# Tuning a minibinder against the molybdopterin synthase sulfur carrier subunit

A lone tryptophan sits in a loop of the molybdopterin synthase sulfur carrier subunit, and a helical, 94-residue minibinder rests against it. From there, the site runs across hydrophobic strand residues to an asparagine-bearing loop and the target's tail.

Target sequence: MLTSKVRLEFWMADRLGFDQPGPLILEEAVEEGESLRSLLNRLVARFSNFSEALFDPETQSLSSEVSILINNHINLSQGMDTKLQDGDKIVFLPILAGG

Starting binder: HALRLLEKIVEILKKFKKKLSDDVAEEAENLILGFLDWVAKQKRKGKTREETRHERERRIRESKDKLRKRGVPEDIIRDVADVQQSIVDYFLGQ

Backbone model:
């Protein structure tokens, strides 16, 4: 049994419904090659405020109000379909995409 | 604008990992991202750039002091301040 883990850092905790002064940090088990979309869908099922904060309901894609870094790289090419690997660090920033 | 700010953040995060020990790099990362979170909250609250000036300047000074206490080189501290200014410009205008 292969167990991979990723670290999620949400530097927008208030938007997720957490009244705290720092980021929300989650450590999540993932299957090898699981997509970011799959992981976020599982989190939405656990946390009621995540859907509105993270997804655009019109496109079922990442909200335009959120930007993602994976391992200190800008996540542009595959977006939500990016495949996760053991030890990935996923940082969510409240930076509005586009102007 | 958003892409340019993200590129600056990525570049400074990479510099931290290259030039600083792991624990100092993590602290520097948290200072940058915590500042970004705070500024974004001010924007969402409808605060003007001027309304944030006192607290903003305090946070920038505190960042410099913390990094100096950890022995971070002054050129890197200046880079942090430049990124903090870019964050302010992005969210609160210039």

The binder's helix 2 lies along that tryptophan, Trp11, and the target's Leu93, Pro94 and Ile95. Helix 1 covers the target's Leu69 and its loop from Asn72 to Ile74, while helix 4 reaches the tail.

Each variant is built on the best design so far. Every structure here, and every gain, loss or tie, is computed rather than measured.

## Gly34Tyr

Problem: Gly34, on the binder's helix 2, only grazes the target's Trp11. How does binding shift, if at all, with Gly34Tyr?

Solution: Predicted binding doesn't shift. The tyrosine lies against the target's Trp11, Gly22 and Pro23. Elsewhere, new backbone hydrogen bonds appear while some packing is lost, so the changes may cancel. Glycine stays.

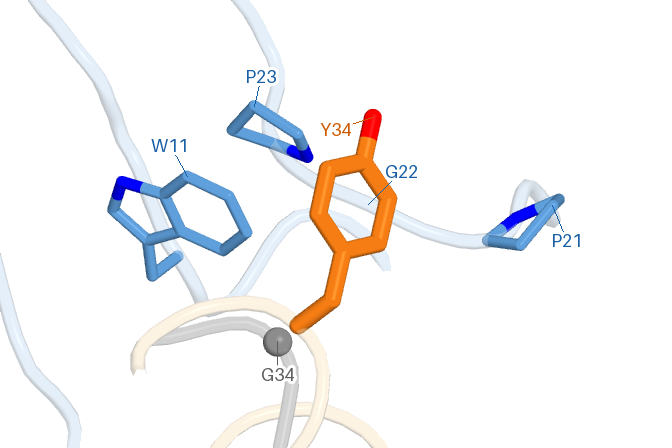
Gly34Tyr beside the target's Trp11, Gly22 and Pro23, with the old residue in gray, the new one in orange and target residues in blue. Each close-up shows one of several predicted models, with close polar atoms joined by dashes; a bond that most other predictions lack is treated as absent in the text.

## Lys14Leu

Problem: Lys14, on the binder's helix 1, leans on the target's His73. Is Lys14Leu affinity-enhancing, affinity-reducing or neutral?

Solution: Neutral, by prediction. Leucine gives up His73 and only brushes the target's Asn72, which suggests that the lysine's contact is worth little.

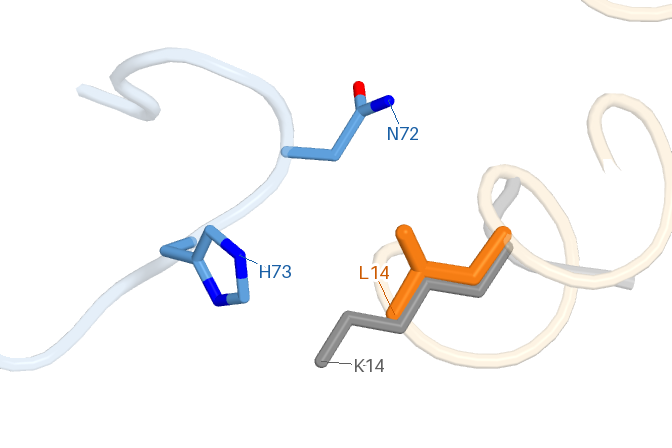
Lys14Leu with the target's Asn72 and His73.

## Leu13Tyr

Problem: Next door, the binder's Leu13 rests against the target's Asn72. Is binding gained or reduced with Leu13Tyr?

Solution: Neither; computed binding is about the same. Tyrosine keeps the Asn72 contact but finds no new partner for its larger ring. The binder's Val10 and Lys14 slip off the target's Leu69 and His73, respectively, at no evident cost.

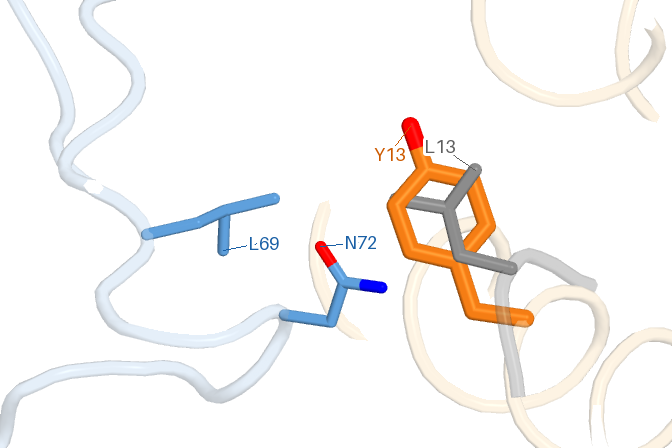
Leu13Tyr with the target's Leu69 and Asn72.

## Glu7Trp+Asn30Val

Problem: The binder's Glu7, on helix 1, skims the target's Ile74, and its Asn30, on helix 2, meets the target's Trp11. If Glu7Trp+Asn30Val were made, would binding suffer?

Solution: No, it is predicted to hold steady. The new tryptophan settles on Ile74 and the valine stays with Trp11. Both pairings make hydrophobic sense, yet together they bring no advantage, and the starting design remains the best so far.

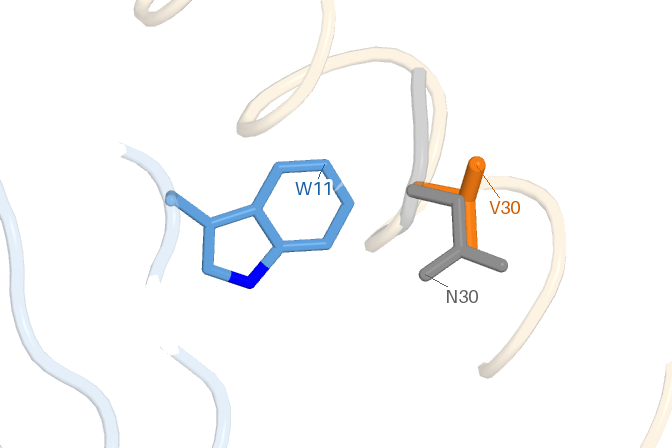
Asn30Val next to the target's Trp11.

## Ala2Ser+Leu36Val

Problem: Ala2, near the start of the binder's helix 1, makes glancing contact with the target's Ile95 and Leu96. Leu36, on helix 2, sits against the target's Pro94 and Ile95. Which way, if any, does Ala2Ser+Leu36Val move binding?

Solution: Predicted binding moves upward, and both mutations are carried forward. Valine keeps the leucine's partners, while serine has no stable target contact in this model. A smaller side chain may let helix 2 sit more comfortably against the tail, but the contacts don't explain the gain, and neither mutation can be credited alone.

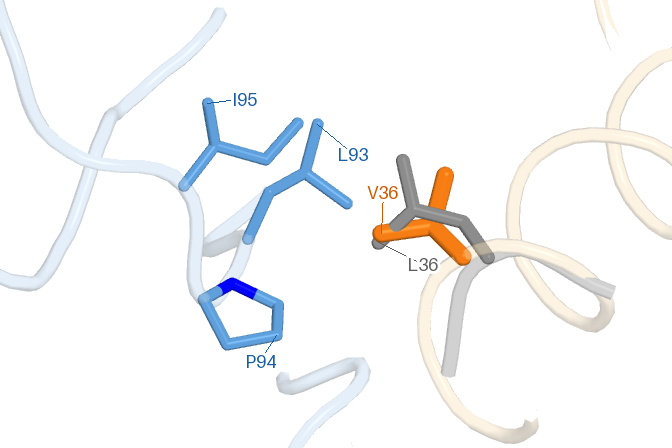
Leu36Val with the target's Leu93, Pro94 and Ile95.

## Glu7Gln+Glu29Leu

Problem: The binder's Glu29, on helix 2, now hydrogen-bonds to the target's Asn72 and forms a salt bridge with its Lys89. Binder Glu7 still skims target Ile74. Does Glu7Gln+Glu29Leu enhance affinity, reduce it or leave it alone?

Solution: It reduces predicted affinity, and the pair is dropped. Glutamine stays at the fringe of Ile74, leucine loses the polar links, and binder Val10 leaves target Leu69. Those losses may contribute together, though the effects of the two mutations can't be separated.

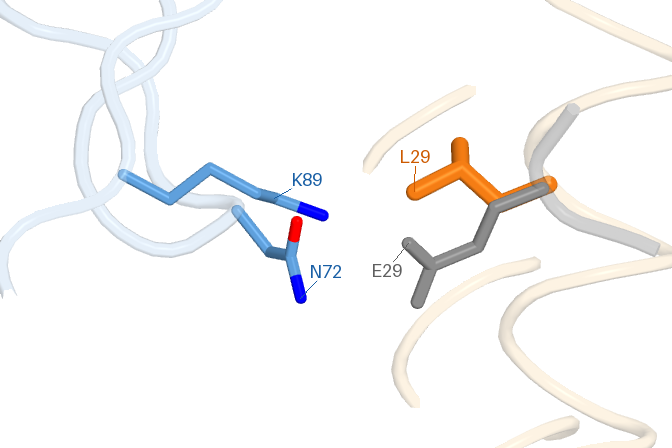
Glu29Leu with the target's Asn72 and Lys89.

## Arg4Glu+Lys41Arg

Problem: The binder's Arg4, on helix 1, has no lasting target contact, and its Lys41, on helix 2, hardly reaches the target's Asp14. Does Arg4Glu+Lys41Arg gain or lose binding?

Solution: Neither, in the model. Glu4 stays out of the interface, while Arg41 forms a salt bridge with Asp14 and a hydrogen bond to the backbone of the target's Gln20. Competition from water may limit what these bonds are worth. Neither mutation is kept.

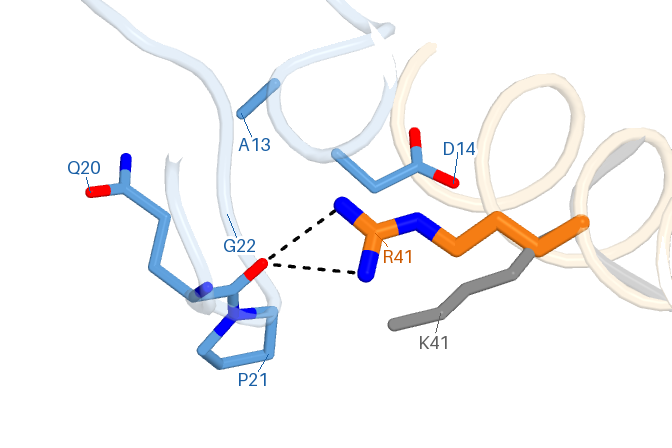
Lys41Arg near the target's Asp14 and Gln20.

## Val10Ser

Problem: Val10, on the binder's helix 1, nestles against the target's hydrophobic Leu69 and Ile74. Would binding suffer with Val10Ser?

Solution: No, it is predicted to improve, making this the best design so far. Serine keeps the Ile74 contact and hydrogen-bonds to the backbone of the target's Asn72. Binder residues Glu7, Ile9 and Lys14 also settle against the target's Ile74, Leu93 and His73, respectively. The small hydroxyl side chain probably satisfies the loop's backbone while letting the helix sit closer.

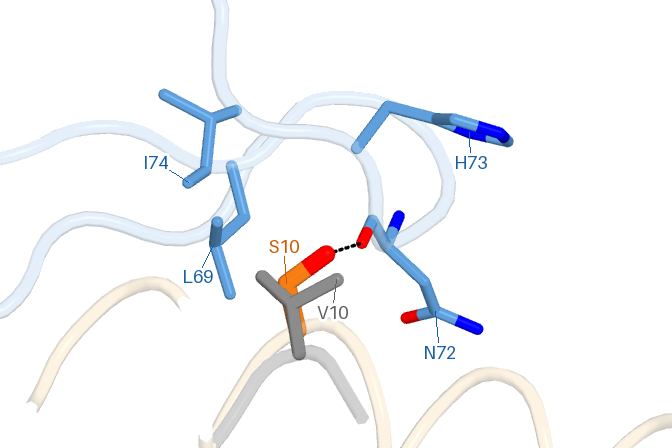
Val10Ser among the target's Leu69, Asn72, His73 and Ile74.

## Asp37Phe

Problem: Asp37, on the binder's helix 2, touches the target's Trp11 and lies near its similarly charged Asp14. How does binding respond to Asp37Phe?

Solution: The prediction doesn't move. Phenylalanine removes the like-charge pairing and spreads over the target from Trp11 to Asp14, plus Pro21 and Gly22. Meanwhile, binder Ser2 loses a hydrogen bond it has by now formed with the backbone of target Leu96, possibly offsetting the added packing. Aspartate stays.

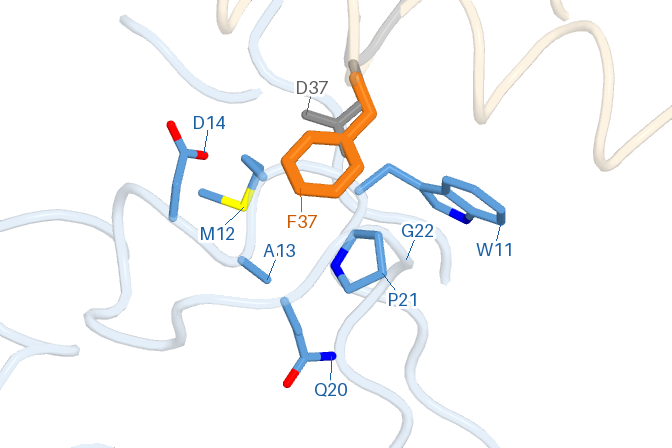
Asp37Phe with the target's Trp11, Met12, Ala13, Asp14, Pro21 and Gly22.

## Glu29Val

Problem: The binder's Glu29 holds a salt bridge to the target's Lys89. Should Glu29Val be classed as enhancing, reducing or neutral?

Solution: Neutral for computed affinity. Valine scarcely reaches Lys89, so the salt bridge looks dispensable here. The earlier setback with Glu7Gln+Glu29Leu may instead involve the second mutation, or the bond to target Asn72 that Glu29 makes in that earlier design.

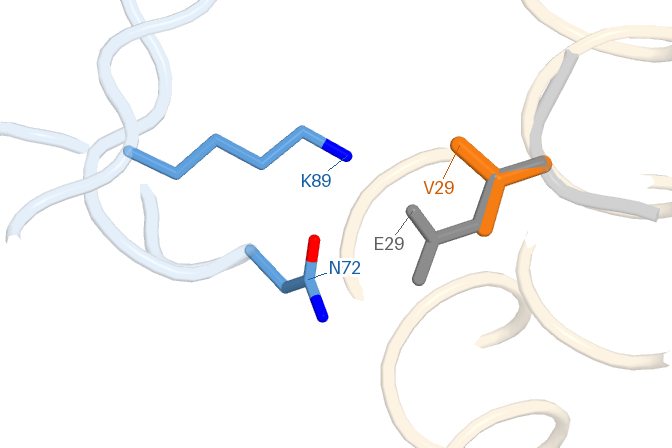
Glu29Val with the target's Asn72 and Lys89.

## Lys14Glu

Problem: The binder's Lys14 now lies along the target's Asn72 and His73. Is binding gained or reduced when Lys14Glu reverses the charge?

Solution: Neither; it is predicted to be unchanged. Glutamate keeps both neighbors and adds a hydrogen bond to Asn72, while packing loosens at several other points on helix 1. The sign of the charge seems to matter little here.

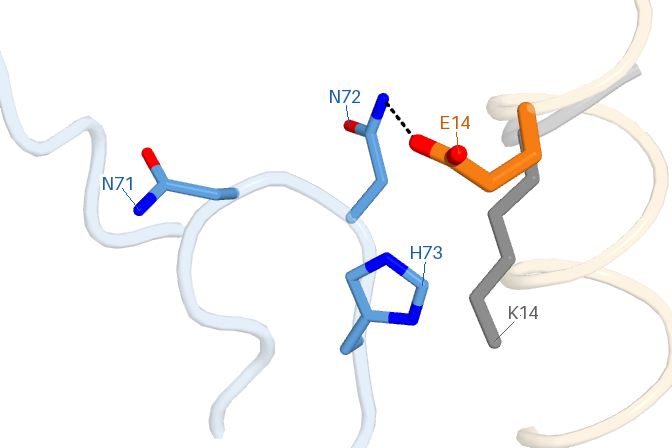
Lys14Glu beside the target's Asn71, Asn72 and His73.

## Leu13Trp

Problem: The binder's Leu13 still rests on the target's Asn72. If Leu13Trp were made, would binding suffer?

Solution: Yes, predicted binding suffers, so leucine stays. Tryptophan keeps Asn72 and reaches the target's Leu69 and Val91, but binder Leu6 loses Leu69 and binder Ile9 loses target Leu93. Tyrosine is tolerated in the starting design, so the still larger ring may be crowding its neighbors off their partners.

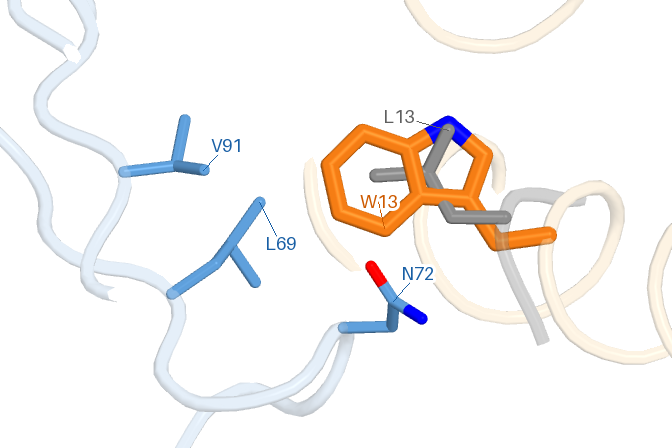
Leu13Trp with the target's Leu69, Asn72 and Val91.

## Glu29Asp

Problem: Glu29Asp shortens the binder side chain that pairs with the target's Lys89. Does binding shift?

Solution: No shift is predicted. Aspartate preserves the salt bridge despite its shorter reach. Since valine does about as well without it, this position appears undemanding in the best design so far.

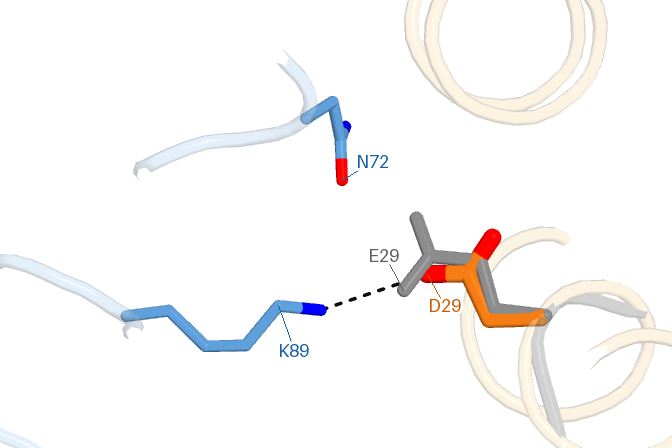
Glu29Asp with the target's Asn72 and Lys89.

## Glu26Lys

Problem: Glu26, on the binder's helix 2, has no consistent partner on the target. Is Glu26Lys affinity-enhancing, affinity-reducing or neutral?

Solution: Neutral, as modelled. Lysine forms a salt bridge with the target's Glu9 but also approaches its positive Arg7 and Lys89. On this patch of mixed charge, attraction and repulsion probably balance.

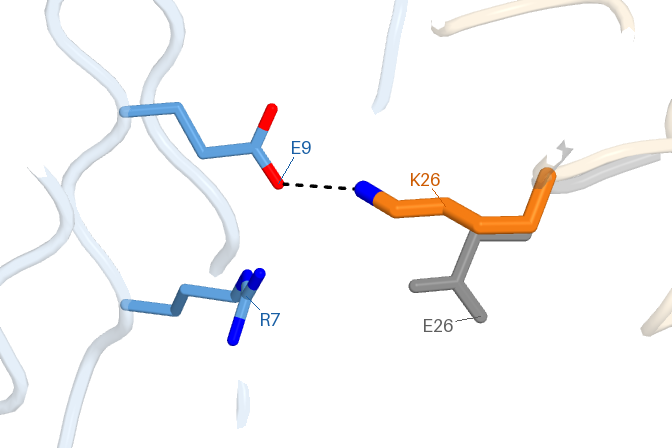
Glu26Lys near the target's Arg7 and Glu9.

## Lys14Tyr+Leu33Asn

Problem: The binder's Lys14 touches the target's Asn72 and His73, while Leu33, on helix 2, sits among the target's Trp11, Val91 and Leu93. Is binding gained or reduced with Lys14Tyr+Leu33Asn?

Solution: Predicted binding is sharply reduced, and the pair is dropped. The binder docks differently, with Tyr14 on the target's Ile95 and Ala97. Asn33 meets the target's His73 and Ile74, hydrogen-bonding to the latter's backbone. Position 14 tolerates other mutations, so losing a hydrophobic anchor at 33 is the likelier cause, although no variant isolates it.

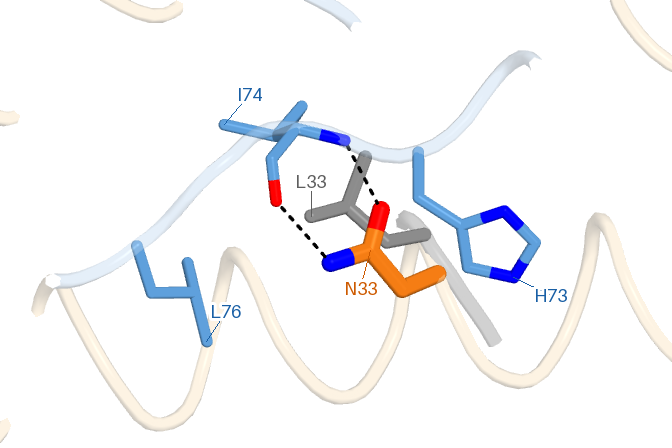
Leu33Asn with the target's His73, Ile74 and Leu76, with the old binder overlaid on the new pose.

## Arg44Asp

Problem: Arg44, on the binder's helix 2, forms a salt bridge with the target's Asp14 while pressing against its positive Arg15. Would Arg44Asp hurt binding?

Solution: No, binding is expected to hold steady. Aspartate pairs with Arg15 and now sits near the like charge of Asp14. Either charge finds both a partner and a rival, which plausibly explains the tie.

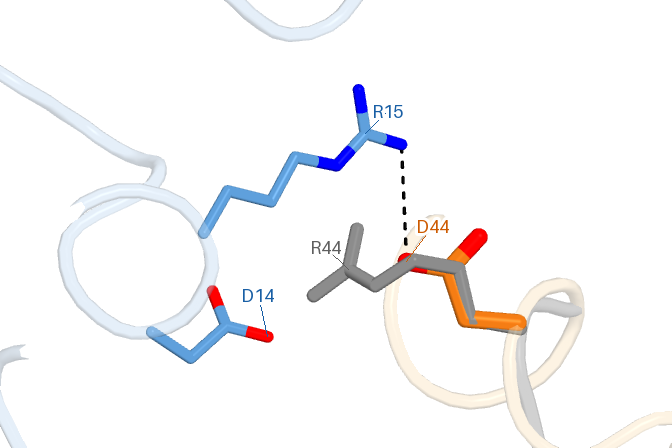
Arg44Asp with the target's Asp14 and Arg15.

## Tyr90Gln

Problem: Tyr90, on the binder's helix 4, lies against the target's Ile95 and hydrogen-bonds to the backbone of its Leu96. How does binding shift, if at all, with Tyr90Gln?

Solution: Computed binding stays about level, so tyrosine remains. Glutamine makes no lasting contact with the target, suggesting that helices 1 and 2 can hold the interface without this support.

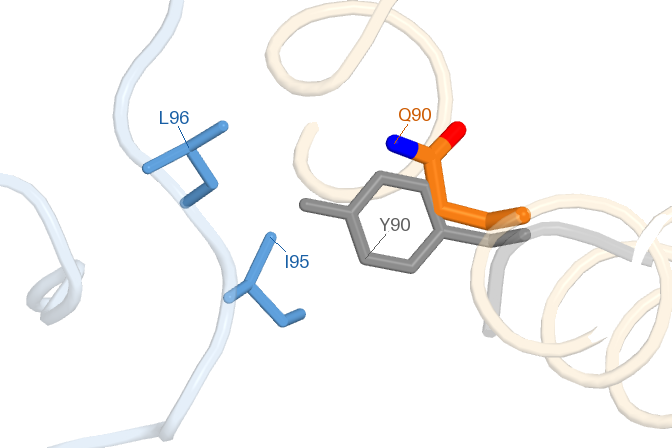
Tyr90Gln with the target's Ile95 and Leu96.

## The final design: Ala2Ser+Val10Ser+Leu36Val

The best design overall combines Ala2Ser+Leu36Val with Val10Ser. It fares far better than the start in the predictions, and its interface is modelled with confidence.

Final binder: HSLRLLEKISEILKKFKKKLSDDVAEEAENLILGFVDWVAKQKRKGKTREETRHERERRIRESKDKLRKRGVPEDIIRDVADVQQSIVDYFLGQ

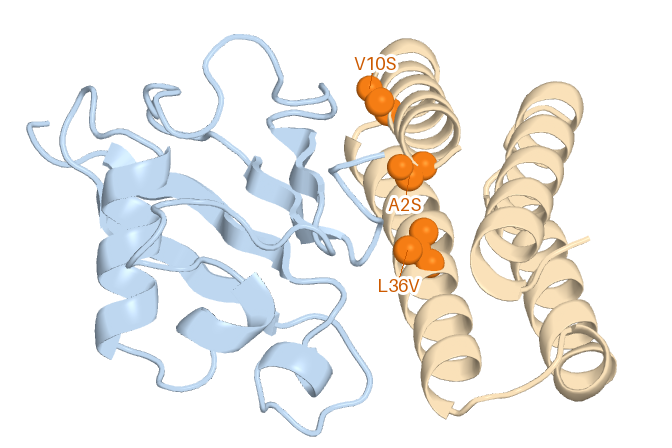
The final complex, with the target in pale blue, the binder in pale orange and the side chains that differ from the start as orange spheres.

## What this target wants

The predictions favor a hydrophobic center built from modestly sized side chains. Binder Leu33 sits among the target's Trp11, Val91 and Leu93, and binder Val36 and Ala40 cover target Pro94. On helix 1, Leu5, Leu6 and Ile9 extend that surface over the target's Ile95, Leu69, Ile74 and Leu93.

At binder position 10, they favor serine, small and able to hydrogen-bond to the backbone of target Asn72. It is the only mutation shown to help on its own, while Ser2 and Val36 are supported as a pair. Leucine is enough at position 13.

The changes to avoid are tryptophan at binder position 13, the Glu7Gln+Glu29Leu pair and, probably, a polar residue at 33. Larger aromatic surfaces at 34 or 37 and charge reversals at 14, 26 or 44 leave predicted binding about where it is. The models favor keeping the hydrophobic center intact and fitting helix 1 neatly against the target's Asn72 loop.